# Substitutions in a minibinder for a Crp/Fnr family regulator

The target was a Crp/Fnr family transcriptional regulator from Bacteroidota.

Target sequence: MKNFFIQSGQHIFLEDMPVTGLYVVQKGIVKEFYLDKEGKQIIKHTAKSGEIFGHRDYSATKHIFSAIAFEDSQICCFNKNILYEVCLHNAELSNNLMNFFLDELNKSDERHKLFSYDLQ

Starting binder sequence: SLSPRARRLLRSKTLKRLAAEAILEAAMEKPGKFEEQLEIFKRLVRKEAEESEDAREFLELVEEDPDEAREFFREIVREN

Co-folded model of the target and the binder:
């Protein structure tokens, strides 16, 4: 894994850059976003200290979202080789990652359900 | 400030892997503070101690100097 500092306002990754792994915010705040047709930032995810980000793009070849630091931050990057190695030696961790991704998907589905109710 | 034994253990592939596992595991359970990462790391090291000399040596460090074991975890995360 790699541990690095990123200054507020700097990007961790940009749309269309190669996906290399997952990230954890050790300290600070990171937001993931895309730009709409008018160039407005649409925030998809906020990661605070101890939280994972970059997982929405993990299965893609290139990033679908950009990630930016909203304050001075310390970041851990787990490249795909390190993730493969830790999952190979720790089946419980591999299962927990799968459940984490499923929980993120379920949260998105719950928001869609609530929006449908509110439109009635 | 780390002892020669602790500095040698910073190069351990096993301890580097377990540190990565601890950070990821803490992150999936809720915002993982340093203390939660450290406690998960110690647990993973205890499980590994049957098969790894480096894990056993780290457990000796934990018993002999808990403050140095804490500093070690800070450094193995920072340097990687």

Every structure and binding outcome described here was predicted by computer, and none was measured.

## E21I

The first candidate carried E21I, in the binder's second helix. The glutamate had lain against the target's V86, N90 and L93 and hydrogen-bonded to N90. The substitution was predicted to be tolerated, and the starting design remained the running best. Isoleucine kept V86 and L93 but let go of N90, while the binder's E25 picked up the target's L93 and a hydrogen bond to N96, perhaps offsetting the loss.

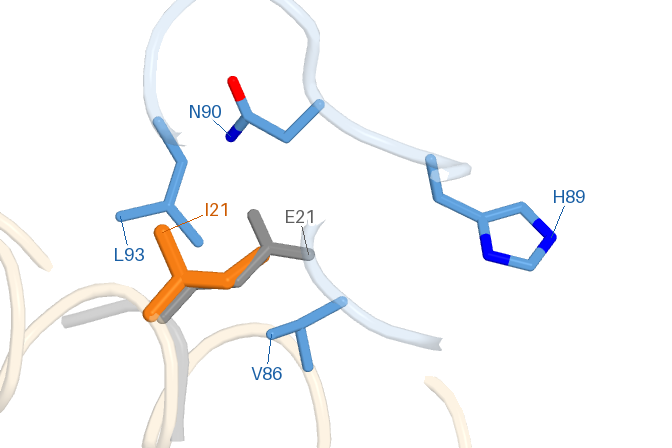
E21I beside target V86, H89, N90 and L93, with the old side chain gray, the new one orange and target residues blue. Here and below, any dashes link polar atoms that lie close in one sampled model; a bond that most other predictions lack is treated as absent in the text.

## E21D and I23V

Here two side chains were shortened together: E21, with its bond to the target's N90, and I23, which rested on the target's M1, V24 and F78. The predicted effect was negative. Aspartate reached only L93, whereas valine kept the isoleucine's partners and added C76. The lost reach at position 21 was a plausible cause, but the two effects could not be separated.

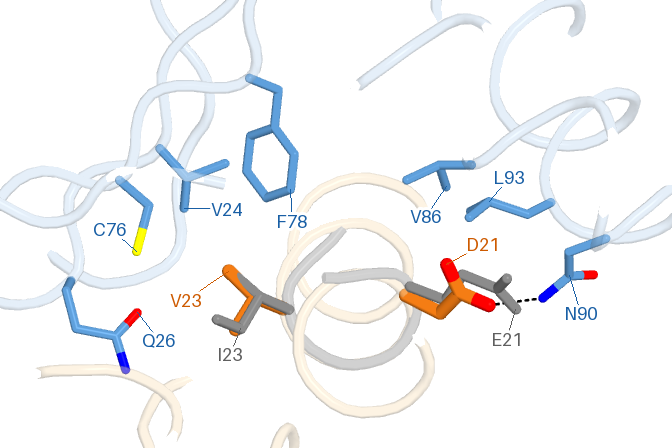
E21D and I23V among target V24, C76, F78, V86, N90 and L93.

## R17I

Also in the second helix, R17 leaned on the target's H89. With isoleucine in its place, the candidate was superior by the score and became the running best. I17 still touched H89, and the binder's E21 and E48 both gained hydrogen bonds to that histidine. Removing a long, positively charged side chain may have made it easier for the glutamates to reach the ring.

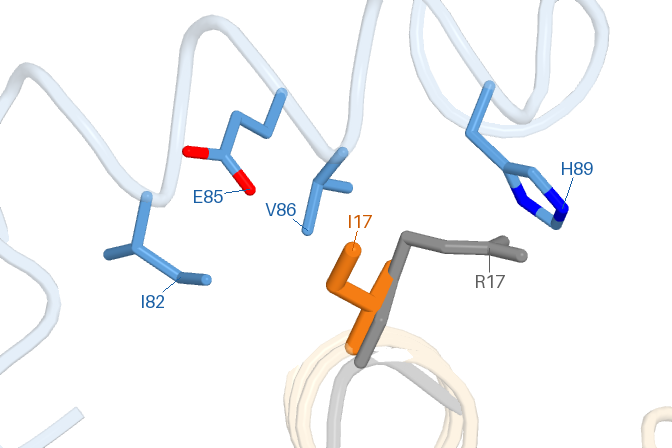
R17I near target I82, E85, V86 and H89.

## L18G

The neighboring L18 only grazed the target's H89. Replacing it with glycine was predicted to be damaging. Position 18 fell out of contact, and both glutamate bonds to H89 disappeared. Glycine tends to destabilize helices, so the leucine probably mattered more for supporting this part of the binder than for touching the target.

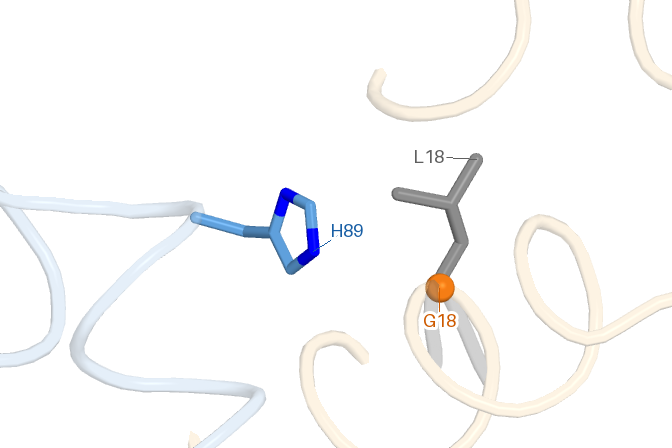
L18G next to target H89.

## P31I

In the loop after the second helix, P31 sat against the target's G50 and E51. P31I was predicted to be advantageous and joined R17I in the running best. Yet isoleucine merely brushed G50. Elsewhere, the binder's A20 gained the target's M1, and its M28 exchanged L93 for I52. Releasing proline's backbone constraint may have let the helix settle differently.

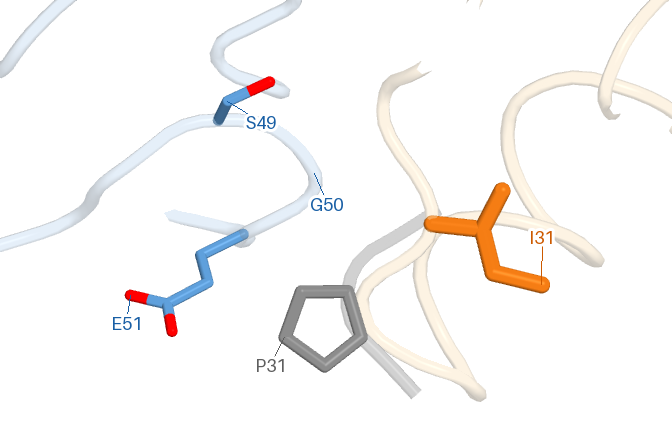
P31I beside target S49, G50 and E51.

## V77I and R78G

Near the binder's C terminus, V77 contacted the target's M1, and R78 lightly touched its N3. Changing them to isoleucine and glycine had a positive predicted effect, and both substitutions were carried forward.

The local contacts hardly changed. Farther away, the binder's K30 formed a salt bridge with the target's E51, while its A20 and N80 left M1 and its M28 left I52. The bridge may have helped, but neither substitution could be credited alone.

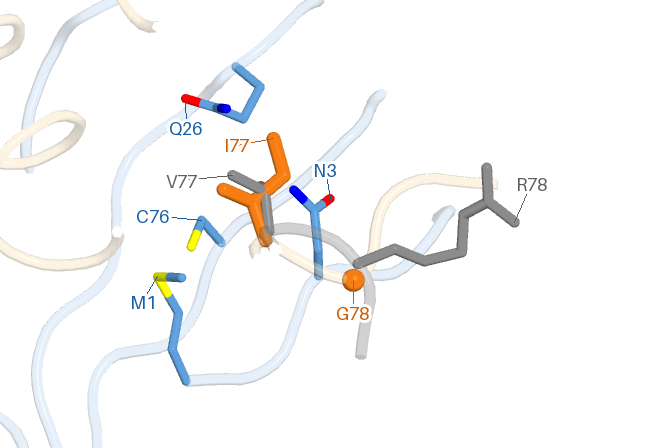
V77I and R78G near target M1, N3, Q26 and C76.

## Q37F

From the binder's third helix, Q37 hydrogen-bonded to the target's Q26. Phenylalanine there was predicted to be tolerated, leaving the running best unchanged. The ring lay against Q26 in place of the bond. Along the second helix, contacts with the target's M1, C76 and L83 appeared as others with I52 and F100 vanished, which suggested a roughly even trade.

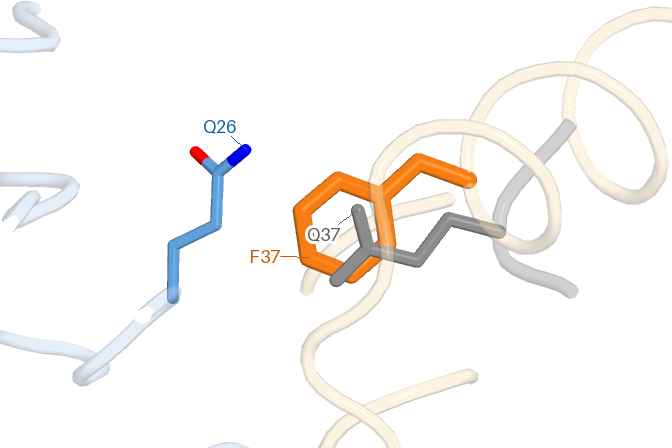
Q37F beside target Q26.

## E21I

This substitution was now made in a design where E21 hydrogen-bonded to the target's H89 as well as N90. The candidate was far inferior by the score. Isoleucine touched V86, N90 and L93 but could form neither bond, and the salt bridge from binder K30 to target E51 also broke. The binder's E25 again bonded to N96, without rescuing the result. A substitution tolerated earlier had become costly, perhaps because the glutamate now did more.

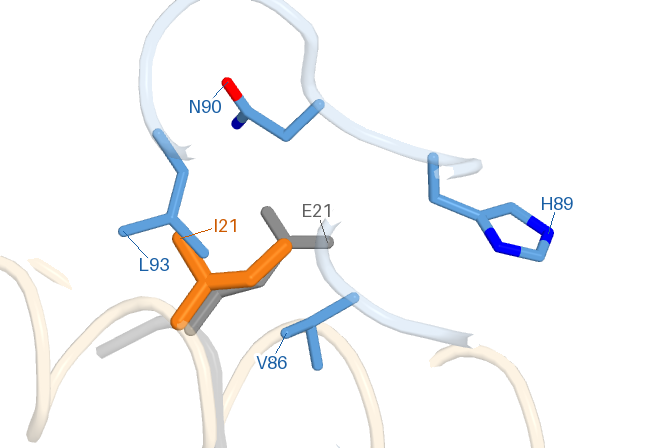
E21I among target V86, H89, N90 and L93.

## E21Y

Tyrosine was next to replace that glutamate and its bonds to the target's H89 and N90. The predicted effect was strongly negative. Y21 retained the contacts with V86, N90 and L93, and even a hydrogen bond to N90, but had none to H89. Covering the same surface was apparently not enough without a carboxylate for the histidine.

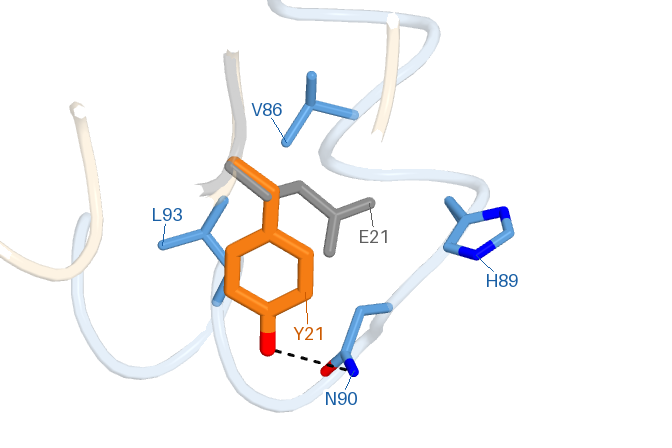
E21Y among target V86, H89, N90 and L93.

## I23W

The binder's I23 nestled among the target's M1, V24 and F78. Enlarging it to tryptophan was predicted to be very damaging. The indole kept those partners and extended to Q26, which lost its hydrogen bond to the binder's Q37. The bridge between binder K30 and target E51 went too. The ring was probably too bulky to fit without disturbing its neighbors.

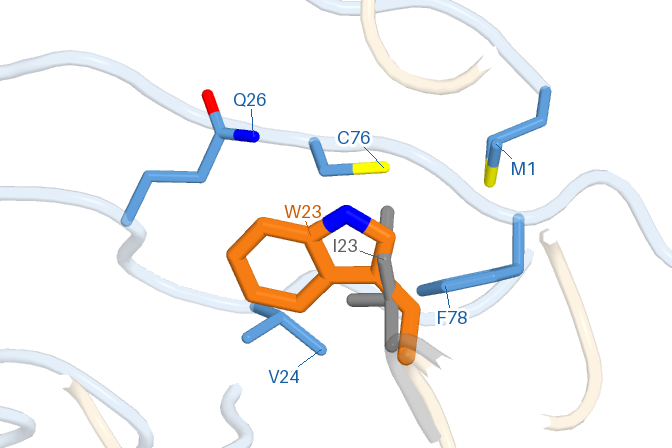
W23 of I23W among target M1, V24, Q26, C76 and F78.

## A20L

One helical turn back, the small A20 touched the target's F78 and I82. With leucine there, the candidate was markedly inferior by the score. L20 met M1, F78 and V86 but lost I82, and the binder's K30 left the target's E51 and came near the like-charged K107. The larger side chain likely shifted a helix that alanine had allowed to sit close.

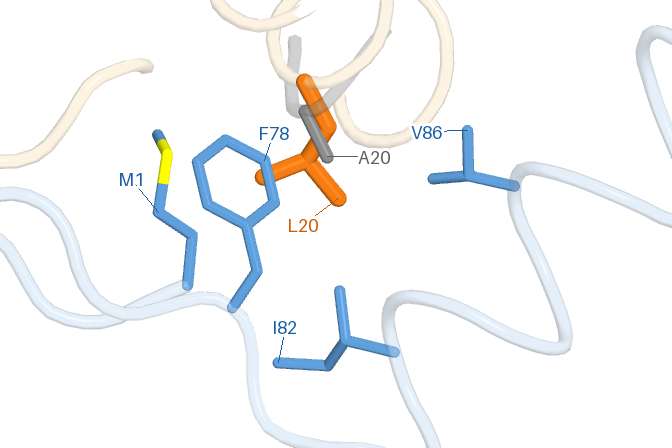
A20L among target M1, F78, I82 and V86.

## K13R

Early in the second helix, K13 formed a salt bridge with the target's E85. The predicted effect of arginine was neutral, and the running best kept its lysine. R13 made the same bridge, so either positive side chain seemed to serve.

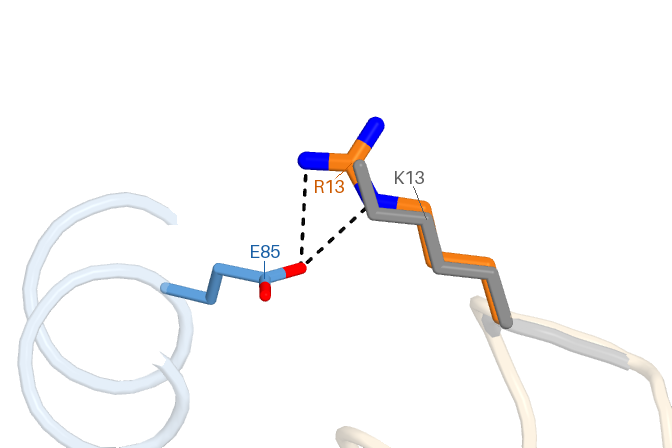
K13R facing target E85.

## Q37F and N80W

This candidate combined phenylalanine in place of Q37, the partner of the target's Q26, with tryptophan in place of the terminal N80, which had no lasting hold on the target. The pair was predicted to be severely damaging.

W80 now lay against Q26, and F37 was out of contact. The second helix also lost contacts with the target's E85 and I82. Since Q37F alone had been tolerated, the tryptophan or the combination was the likely cause, perhaps through competition for the space beside Q26.

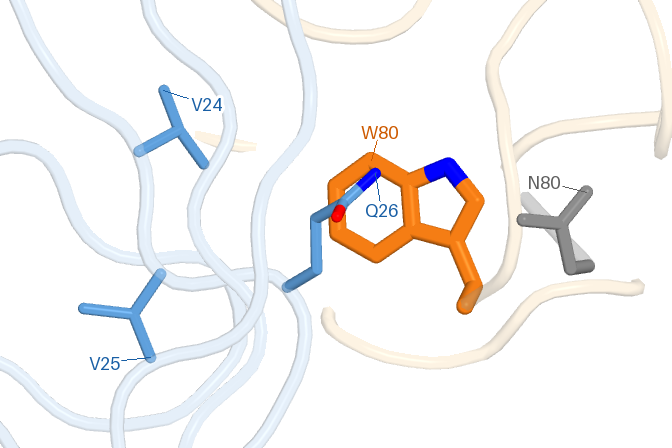
N80W near target V24, V25 and Q26, with the old binder laid onto the new pose.

## A27L

Late in the second helix, A27 faced the target's V24 and I52. Leucine made the candidate inferior by the score, although it kept both partners and added G50 and E51. As at position 20, the space seemed better suited to a methyl group, and touching more residues did not mean fitting better.

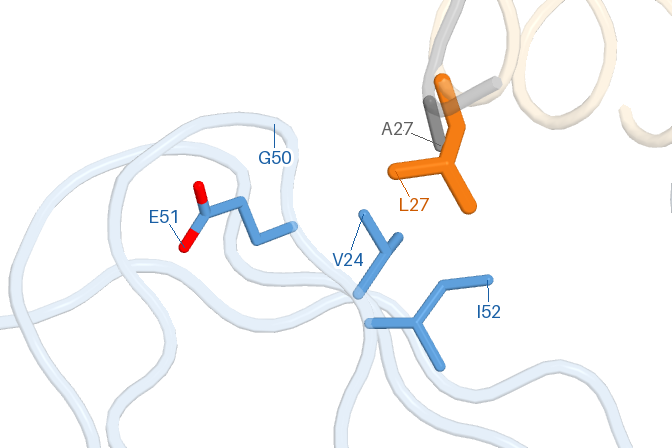
A27L against target V24, G50, E51 and I52.

## I23K

Lysine then replaced I23 in its nonpolar site among the target's M1, V24 and F78. The predicted effect was negative. K23 lost V24 and hydrogen-bonded to Q26, which gave up its bond to the binder's Q37. One polar contact had merely displaced another, and the flexible, charged chain probably filled the site less well.

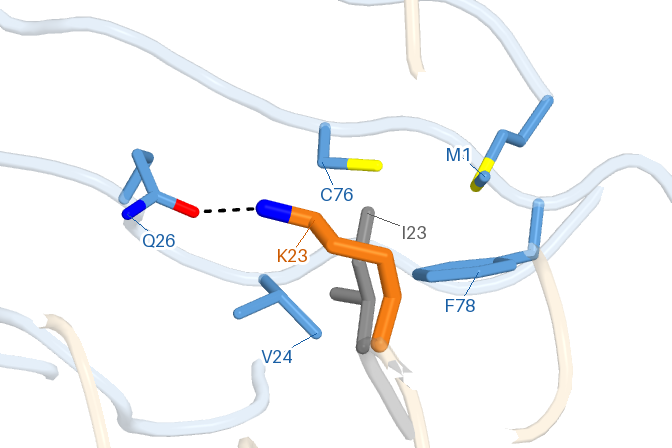
I23K among target M1, V24, Q26, C76 and F78.

## E21Q

Glutamine offered nearly the shape of E21, the partner of the target's H89 and N90, without its charge. This substitution was predicted to be damaging. Q21 still touched N90 and L93 but lost V86 and both hydrogen bonds. So similar a side chain falling short pointed to the carboxylate itself, a strong hydrogen-bond acceptor.

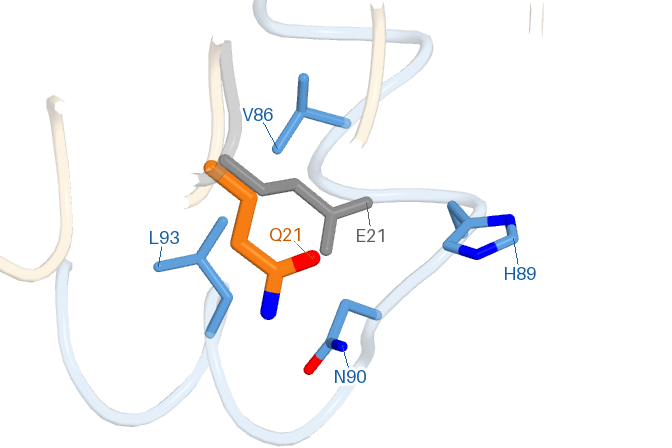
E21Q among target V86, H89, N90 and L93.

## E48T

From the binder's third helix, E48 supplied the other hydrogen bond to the target's H89. The threonine candidate was inferior by the score. T48 no longer reached the target, and the rest of the interface was unchanged, so the missing bond was the simplest explanation.

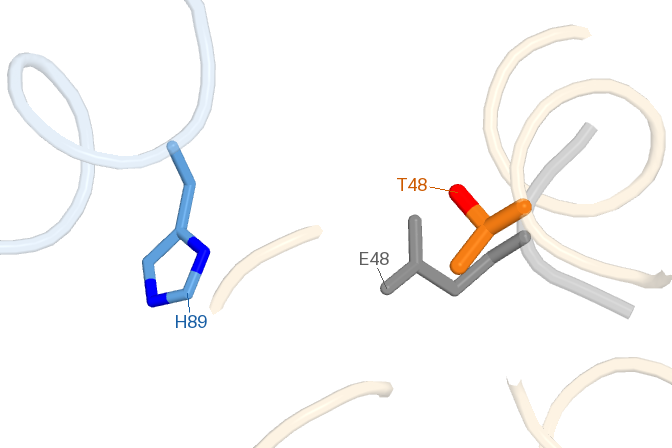
E48T near target H89.

## I76Y

In the binder's fifth helix, I76 made only glancing contact with the target's M1. Tyrosine was predicted to be tolerated but was not carried forward. Y76 gained a hydrogen bond to N3 involving the backbone, while the second helix gained M1 and lost E85 and I82. These changes may have canceled out.

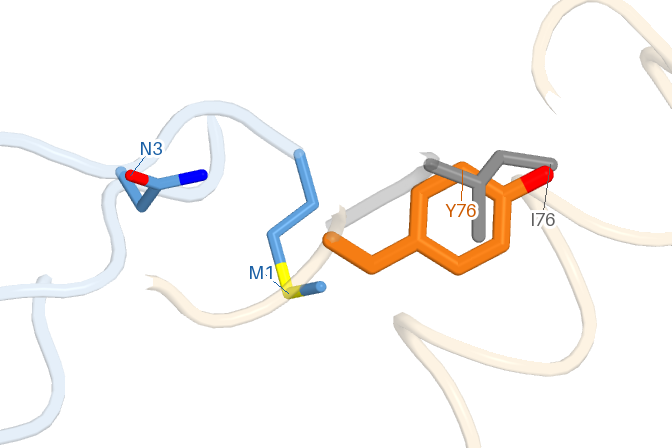
I76Y near target M1 and N3.

## I23L

This substitution swapped I23, still against the target's M1, V24 and F78, for its isomer leucine. The predicted effect was negative. L23 lost V24, and the binder's K30 again left the target's E51 for the vicinity of K107. With size and hydrophobicity matched, the position of the branch seemed to matter.

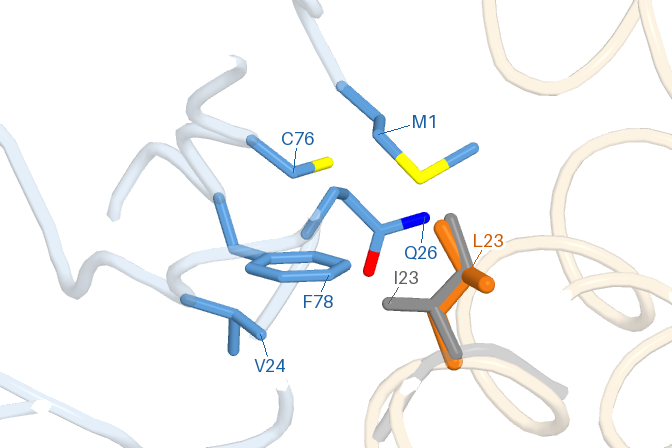
I23L among target M1, V24, Q26, C76 and F78.

## The final design and what the target favored

The best design overall carried R17I, P31I, V77I and R78G. It was far superior to the start by the score, and its interface was predicted with confidence.

Final binder sequence: SLSPRARRLLRSKTLKILAAEAILEAAMEKIGKFEEQLEIFKRLVRKEAEESEDAREFLELVEEDPDEAREFFREIIGEN

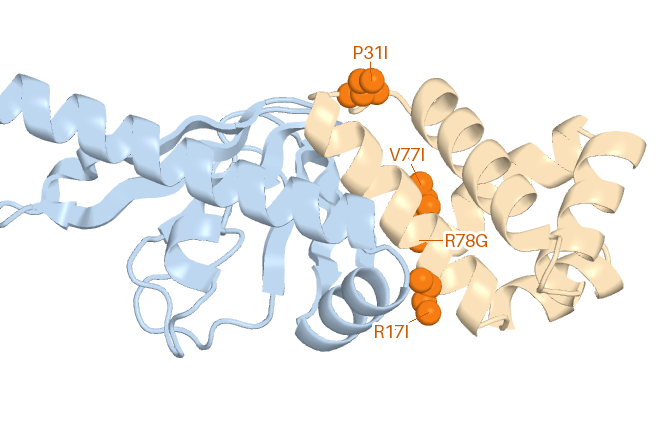
The whole final complex, with the target pale blue, the binder pale orange and the side chains that differ from the start as orange spheres.

The predictions favored a binder whose second helix lay closely along the target's nonpolar surface. That meant small alanines at binder positions 20 and 27, facing the target's F78 and I82 and its V24 and I52, and isoleucine at 23 among M1, V24 and F78. The binder's L24 and M28, never varied, covered F78, L93, N96, L97 and F100.

Around the target's H89, the predictions favored isoleucine at binder position 17 and glutamates at 21 and 48, with E21 also bonding to N90. Lysine or arginine at 13 suited the target's E85. The bridge from binder K30 to target E51 accompanied the best design, though it was never tested directly. Positions 37 and 76 each accepted an aromatic residue without predicted gain.

The predictions argued against leucine at 20 or 27, tryptophan, lysine or leucine at 23, glycine at 18, aromatics at 37 and 80 together, and giving up either glutamate once it had engaged H89.